# Designing a nanobody against RsfS

The target is the ribosomal silencing factor RsfS from unclassified Gammaproteobacteria.

Target sequence: MNKKLNNLIKKNLEEVKAIDTKILDLSKIDAFTEQLIVTTGTSKPHISAISKKITEELKKNKIKVYGFEGRGSKDWVLIDLGEVVLNIMSSSARELYDLESLWDPNL

Starting nanobody, numbered sequentially along its chain: DVQLQESGGGSVQAGGSLTLSCTASGLISKYSIMGWYRQAPGKERELIATINSYGGIKYKDSVQGRFIITRDNTGDNTKSTVTLQMNRLKPEDTAVYYCNTGEPGSTGGTWGQGTRVTVSS

A model of the two together, with the target as the first chain:
């Protein structure tokens, strides 16, 4: 688990007012990533702003982005960093898909 | 766009079994989540079981041990079939069952039209 990457993401999510950030440790279940982060944006512009802040900070820190899915979405943007997959979701999409329960290794 | 085709609903007596099937056509992302939801008359739609593309599964507690979800991703996820085997059915399982697939970029996901399950005592 990469604590520096995790702390960078958490700090910048707080700076852009992302809501209710949850981090799931998937290292024990042999998933496609070691950590899943789920956070909430309040609107399409807010989700876009969160995405932009994160990708700009990753670039400044020379962290490779492996995938950027759902660009422009009002409901669900995914940024794949390899060891970490970040999900930026509307509250309605977050409730609908319940990623926190789906990926919880203790369930 | 992804399209969903559901089948397998019907009427059974309590204690019986039914198998629901949902085939998604179109390109399905490796990040996709497919699942089954149900809605009984006058109730909100509720999540029953979901499955991701690598085999991660979540069940609602009330169906744990009775329902089995499986997912078959053929052709590099260009076609996915999700099956819900429902065993030891109870009258409270009576509902319209909906298949859903969601992925990054989708608005509210894609829903099937629903298949009715009626369990009589």

All structures and binding effects described here come from computation, not from measurement.

## The CDR2 flank and the base of CDR3

What happens when the binder takes Ile57 to Leu, Thr101 to Lys and Gly102 to Pro? Computed binding goes down. Pro102 settles against target Tyr97, which glycine only grazes, while neither Leu57 nor Lys101 holds a lasting contact. These contacts do not explain the decline, and the starting design stays.

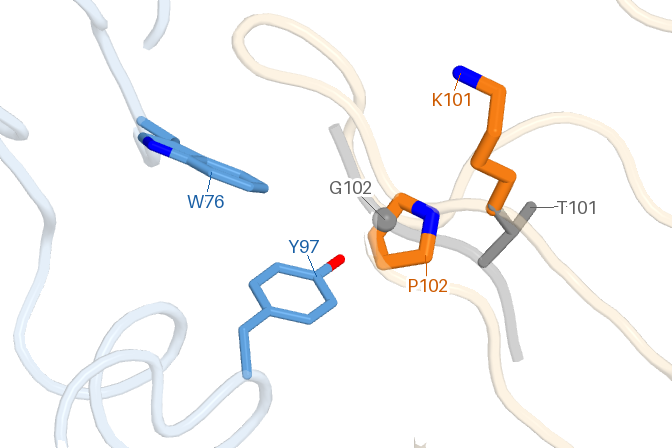
Gly102 to Pro and Thr101 to Lys, with old side chains in gray, new ones in orange and target Trp76 and Tyr97 in blue. The close-ups each come from a single predicted structure, whose polar contacts are dashed; the discussion ignores those that don't recur across predictions.

How does the binder fare with Ile57 to Ala and Lys58 to Glu? This candidate is predicted to bind better and becomes the best design so far. Position 57 still just brushes target Leu102. Glu58 gives up lysine's packing against target Ser101 and Leu102 and sits near target Asp98, normally an unfavorable pairing of like charges. The benefit may arise elsewhere: binder Lys30 now meets target Phe32 and forms a salt bridge with Asp80, while binder Asn52 gains packing against target Leu102.

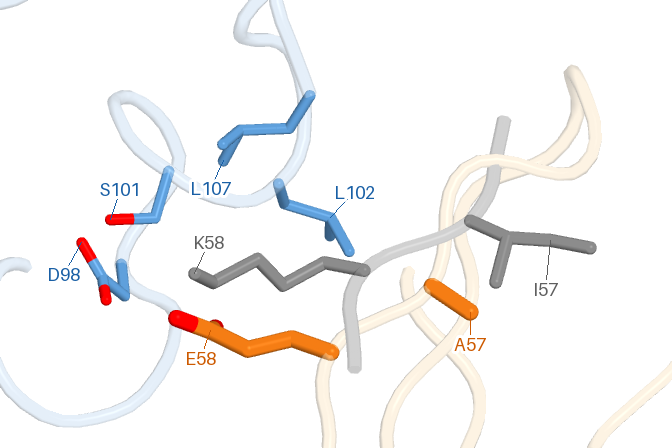
Lys58 to Glu and Ile57 to Ala, with target Asp98, Ser101 and Leu102.

## CDR1 and the target patch around Phe32 and Leu78

With both mutations carried forward, what comes of Tyr31 to Ser, Thr107 to Asn and Gly109 to Phe? The predicted effect is strongly negative. Tyr31 lies against target Phe32, Glu69, Leu78 and Asp80, hydrogen bonding to the last, whereas serine hardly reaches the surface. Asn107 loses faint contacts. Phe109 gains target Leu96 and binder Ser29 hydrogen bonds to target Glu69, but these gains may not repay uncovering a hydrophobic patch.

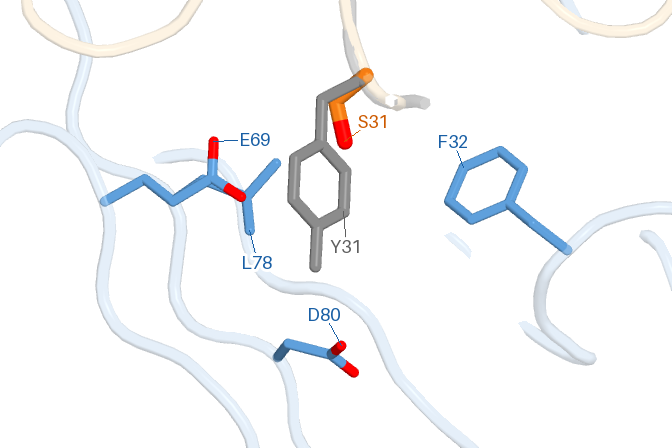
Tyr31 to Ser, with target Phe32, Glu69, Leu78 and Asp80.

What about Tyr31 to Arg, Thr50 to Gly and Gly109 to Arg? Computed binding drops steeply, and the binder can no longer be placed reliably on the target. Replacing tyrosine's ring with a charge beside target Phe32 and Leu78 is a plausible cause, though the other mutations could contribute.

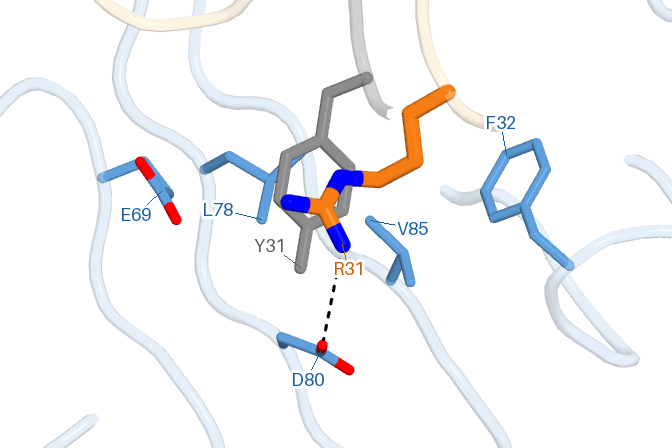
Tyr31 to Arg, with target Phe32, Glu69, Leu78 and Asp80.

How does the interface respond to Tyr31 to Trp together with Pro104 to Trp? The pair is predicted to be very harmful, leaving no dependable model of the complex. Both original residues rest on target Glu69 and Leu78, so two bulky indole rings may compete for the same space.

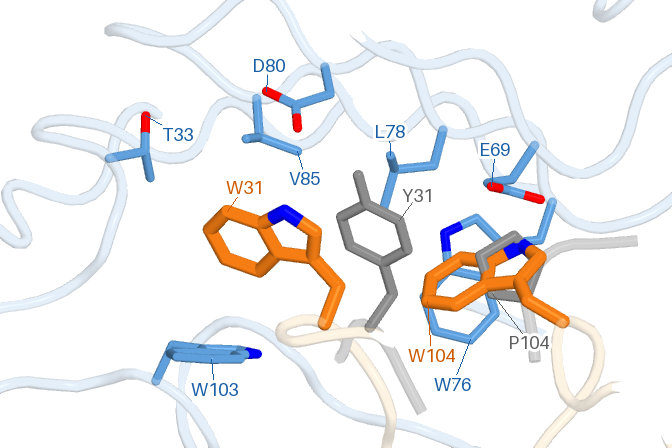
Tyr31 to Trp and Pro104 to Trp, with target Glu69, Trp76, Leu78 and Asp80.

## The target surface around Trp76 and Tyr97

What do Ile33 to His and Glu58 to Gln do? The candidate is predicted to bind much worse, and its position on the target is uncertain. Ile33 normally nestles among target Trp76, Tyr97, Leu99 and Leu102. A polar histidine probably suits this hydrophobic cluster poorly, although its effect cannot be separated from that of Gln58.

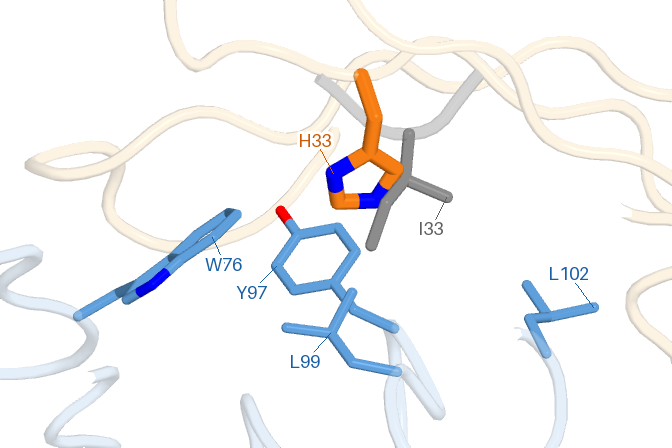
Ile33 to His, with target Trp76, Tyr97, Leu99 and Leu102.

Where do Ile33 to Pro, Tyr54 to Ile and Gly109 to Tyr lead? Their predicted effect is negative. Pro33 keeps target Trp76 and Leu99 but loses Tyr97 and Leu102. Ile54 touches target Ala31 and Phe32, giving up tyrosine's contact with Trp103 and its hydrogen bond to the target backbone at Ile29. Binder Lys30 also loses its packing and salt bridge. New hydrogen bonds from binder Tyr109 and Gly108 to target Leu96 and Tyr97 apparently do not compensate.

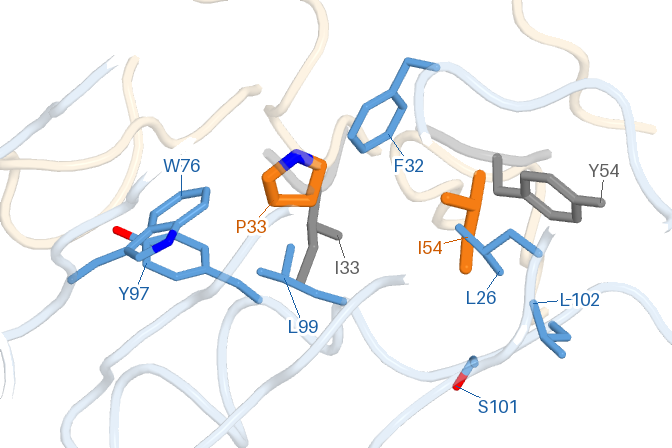
Tyr54 to Ile and Ile33 to Pro, with the old binder laid onto the new pose and target Phe32, Trp76, Tyr97, Leu99 and Leu102 shown.

What follows from Glu58 to Tyr and Gly102 to Trp? Computed binding goes down sharply. Tyr58 removes the charge near target Asp98 and reaches Ser101 and Leu102, while Trp102 lies against target Trp76, Ala93 and Tyr97. However, binder Lys30 leaves target Phe32, and binder Asn52 loses its hydrogen bond to the backbone of target Leu102. The large rings may make their contacts by displacing the rest of the binder.

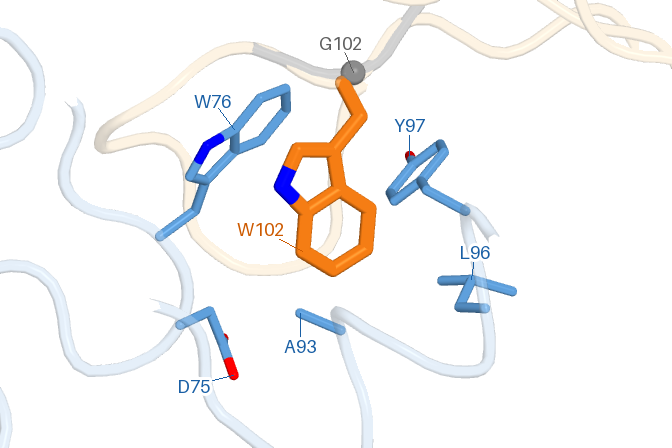
Gly102 to Trp, with target Trp76, Ala93 and Tyr97.

And if the mutations are Ile51 to Tyr and Gly102 to Arg? This candidate is predicted to bind far worse. Arg102 leans on target Tyr97, but Tyr51 finds no stable partner. Binder Tyr54 trades target Ile29 for Leu36, and target Leu102 loses both the packing of binder Ile33 and the hydrogen bond from Asn52. Bulk again seems to disturb existing contacts.

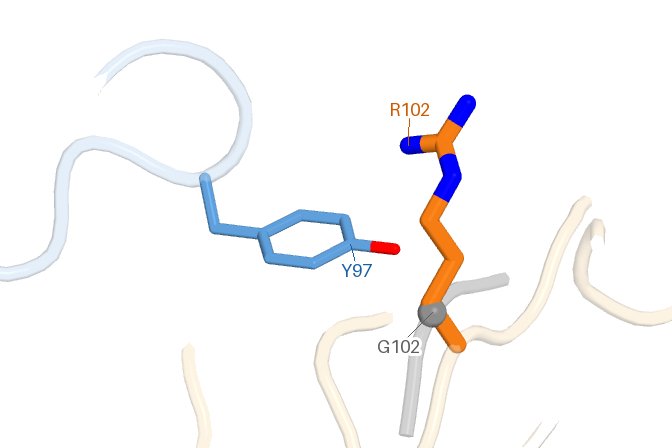
Gly102 to Arg, with target Tyr97.

What is the effect of Thr50 to Gly with Gly105 to Ile? The combination is predicted to be highly harmful, and no trustworthy bound arrangement emerges. Gly105 ordinarily makes a main-chain hydrogen bond with the backbone of target Trp76. A branched side chain could obstruct that close approach, and glycine at position 50 could loosen the binder's own strand.

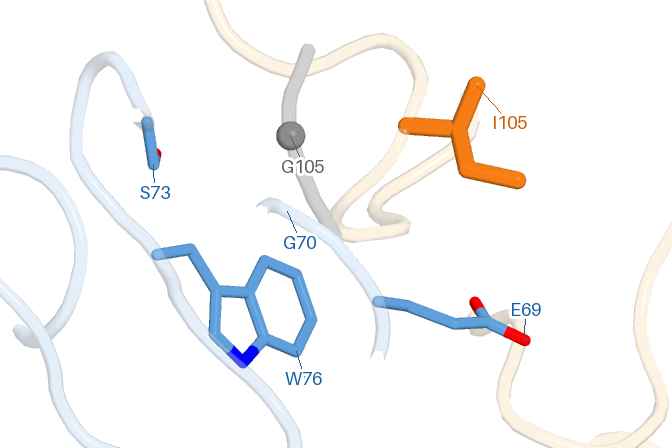
Gly105 to Ile, with target Glu69, Gly70, Ser73 and Trp76.

## Across the CDR loops

How do Tyr31 to Val, Glu58 to Asn and Gly102 to Ala play out? Computed binding goes up, making this the best design so far. Val31 gives up tyrosine's hydrogen bond to target Asp80 but fits against the hydrophobic Phe32, Trp76 and Leu78. Neutral Asn58 avoids repelling target Asp98 and contacts Ser101 and Leu102, while Ala102 sets a methyl group on target Tyr97.

Elsewhere, binder Ser29 gains a hydrogen bond to target Glu69, though Lys30 loses its salt bridge and Tyr54 leaves target Ile29. Compact packing and charge relief plausibly outweigh these losses, but no single mutation can take the credit.

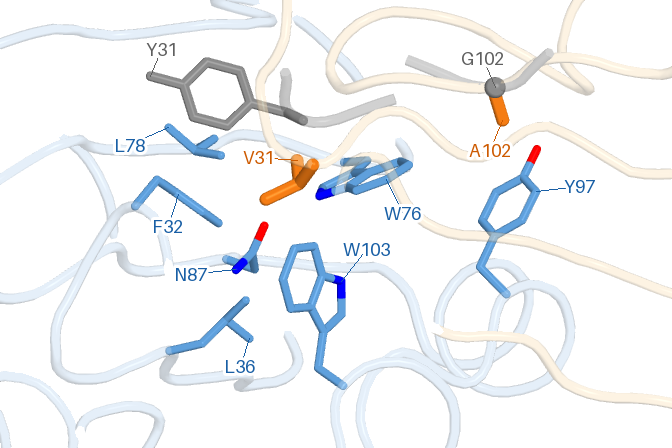
Tyr31 to Val and Gly102 to Ala, with target Phe32, Trp76, Leu78 and Tyr97.

Building on that design, what do Lys30 to Asp, Tyr54 to Phe and Thr107 to Asp bring? They are predicted to be harmful. Positions 30 and 54 keep their partners, but Asp107 puts a negative charge near target Asp75. Binder Ser29 loses its hydrogen bond and Val31 slips off target Trp76. Together these changes probably outweigh a new contact between binder Leu47 and target Leu96.

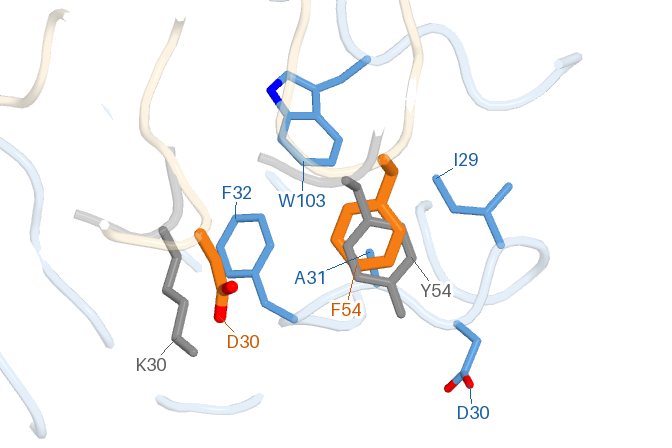
Tyr54 to Phe and Lys30 to Asp, with target Ala31, Phe32 and Trp103.

What if Ser29 to Tyr and Ile33 to Met accompany Tyr54 to Phe? Computed binding falls a long way, with no reliable placement from which to read new contacts. The mutations replace the serine that bonds to target Glu69 and reshape the side chain in the central hydrophobic cluster, and either change could matter.

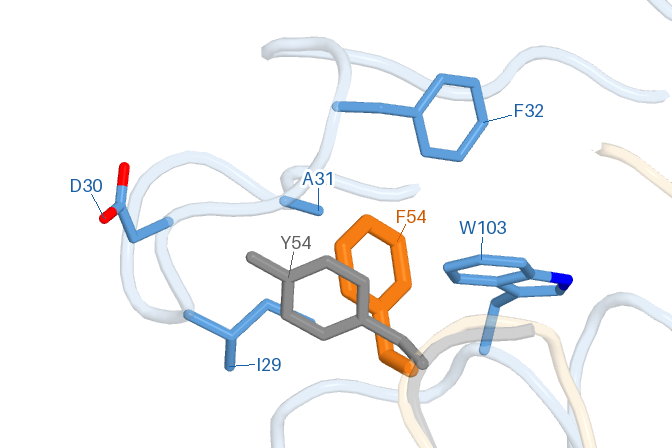
Tyr54 to Phe, with the variant laid onto the earlier design's pose beside target Ala31, Phe32 and Trp103.

How does Ile33 to Met do alongside Gly56 to Thr and Gly108 to Arg? The predicted effect is again severely negative, and the bound geometry is unresolved. The original glycines only skim target Leu102 and Tyr97. Met33 is shared with the previous candidate, which suggests, without proving it, that the cluster prefers isoleucine's branched shape to a longer, flexible chain.

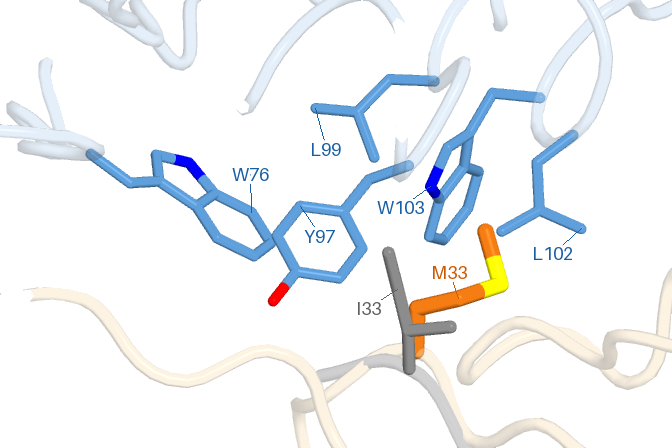
Ile33 to Met, with the variant laid onto the earlier design's pose beside target Trp76, Tyr97, Leu99 and Leu102.

What results from Thr50 to Tyr, Asn58 to Leu and Pro104 to Met? The candidate is predicted to bind much worse and has no convincing modelled position. Methionine removes the rigid proline that rests on target Glu69, Trp76 and Leu78, which may loosen CDR3. Tyrosine may also crowd target Leu102, which Thr50 touches lightly.

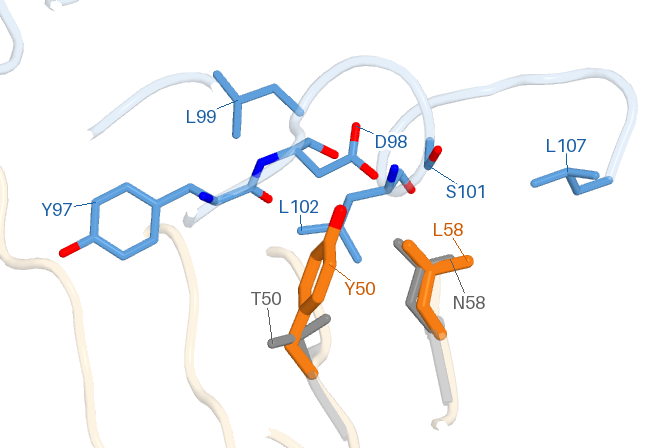
Asn58 to Leu and Thr50 to Tyr, with the variant laid onto the earlier design's pose beside target Asp98, Ser101 and Leu102.

## CDR1 beside target Glu69 and Asp80

How do Lys30 to Arg, Val31 to Phe and Gly56 to Asn compare with the best design so far? Computed binding goes down. Arg30 forms a salt bridge with target Asp80, and Asn56 hydrogen bonds to the backbone of target Leu102. Phe31 keeps target Phe32 and Leu78 but exchanges Trp76 for Val85. The contacts give no clear explanation, though new polar bonds often gain little because they replace bonds to water.

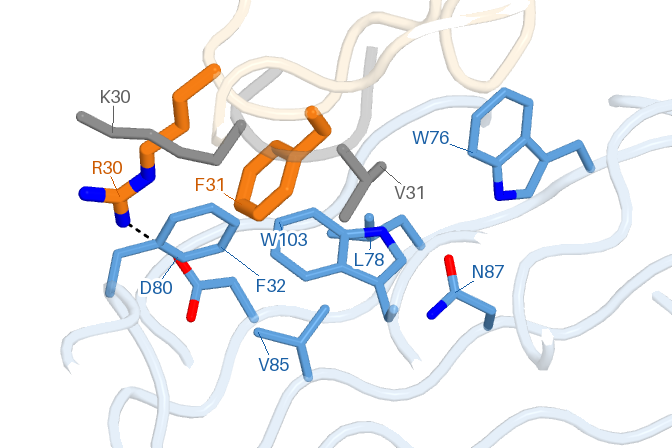
Val31 to Phe and Lys30 to Arg, with target Phe32, Trp76, Leu78, Asp80 and Val85.

What happens with Ser29 to Asp and Thr50 to Val? The pair is predicted to be very harmful. Val50 grazes target Leu102 just as threonine does, while Asp29 loses the hydrogen bond to target Glu69 and finds no lasting substitute. Repulsion between the two carboxylates is a reasonable inference, although Val50 may also contribute.

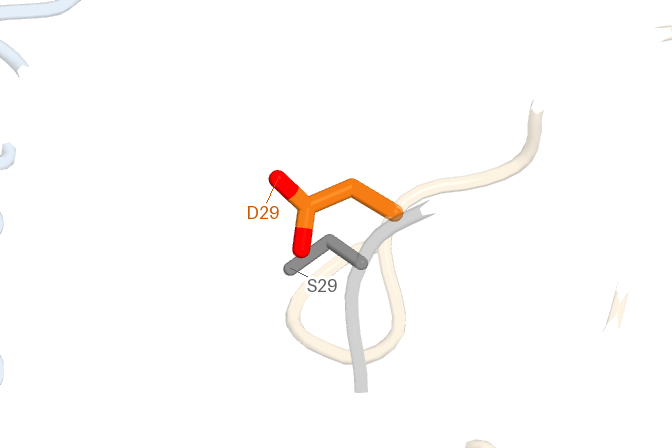
Ser29 to Asp, with the old binder laid onto the new pose and no target residue close enough to be drawn.

## The whole interface

The best design overall carries Tyr31 to Val, Ile57 to Ala, Lys58 to Asn and Gly102 to Ala. It is predicted to bind far better than the starting nanobody, and its interface is modelled with confidence.

Final sequence: DVQLQESGGGSVQAGGSLTLSCTASGLISKVSIMGWYRQAPGKERELIATINSYGGANYKDSVQGRFIITRDNTGDNTKSTVTLQMNRLKPEDTAVYYCNTAEPGSTGGTWGQGTRVTVSS

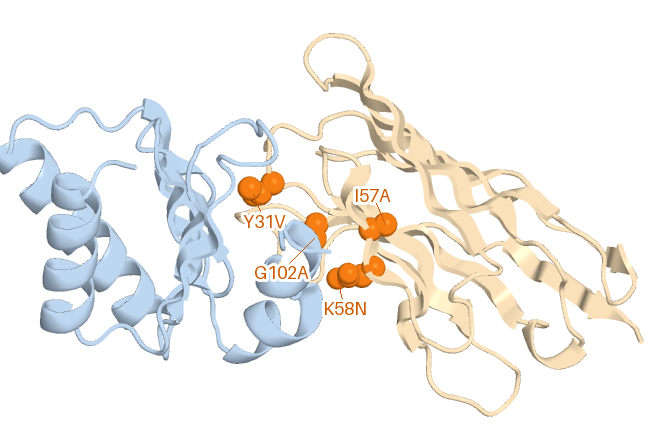
The final complex, with the target in pale blue, the binder in pale orange and side chains that differ from the start as orange spheres.

The predictions favor compact hydrophobic side chains at the center: binder Val31 on target Phe32, Trp76 and Leu78, binder Ile33 among target Trp76, Tyr97, Leu99 and Leu102, and binder Ala102 on target Tyr97. In CDR3, they favor keeping Pro104 for packing and Gly105 for its backbone bond to target Trp76.

Around this center, they favor neutral polar residues: binder Ser29 bonding to target Glu69, and binder Asn52 and Asn58 beside target Leu102. Binder Lys30 lends its long side chain to target Phe32, and the ring of binder Tyr54 covers target Ala31 and Trp103.

Because the mutations come in groups, the warnings are tentative. The predictions argue against acidic residues facing target Glu69 or Asp75, bulky residues at binder position 102, serine, arginine or tryptophan at position 31, and replacing binder Ile33, Thr50, Pro104 or Gly105.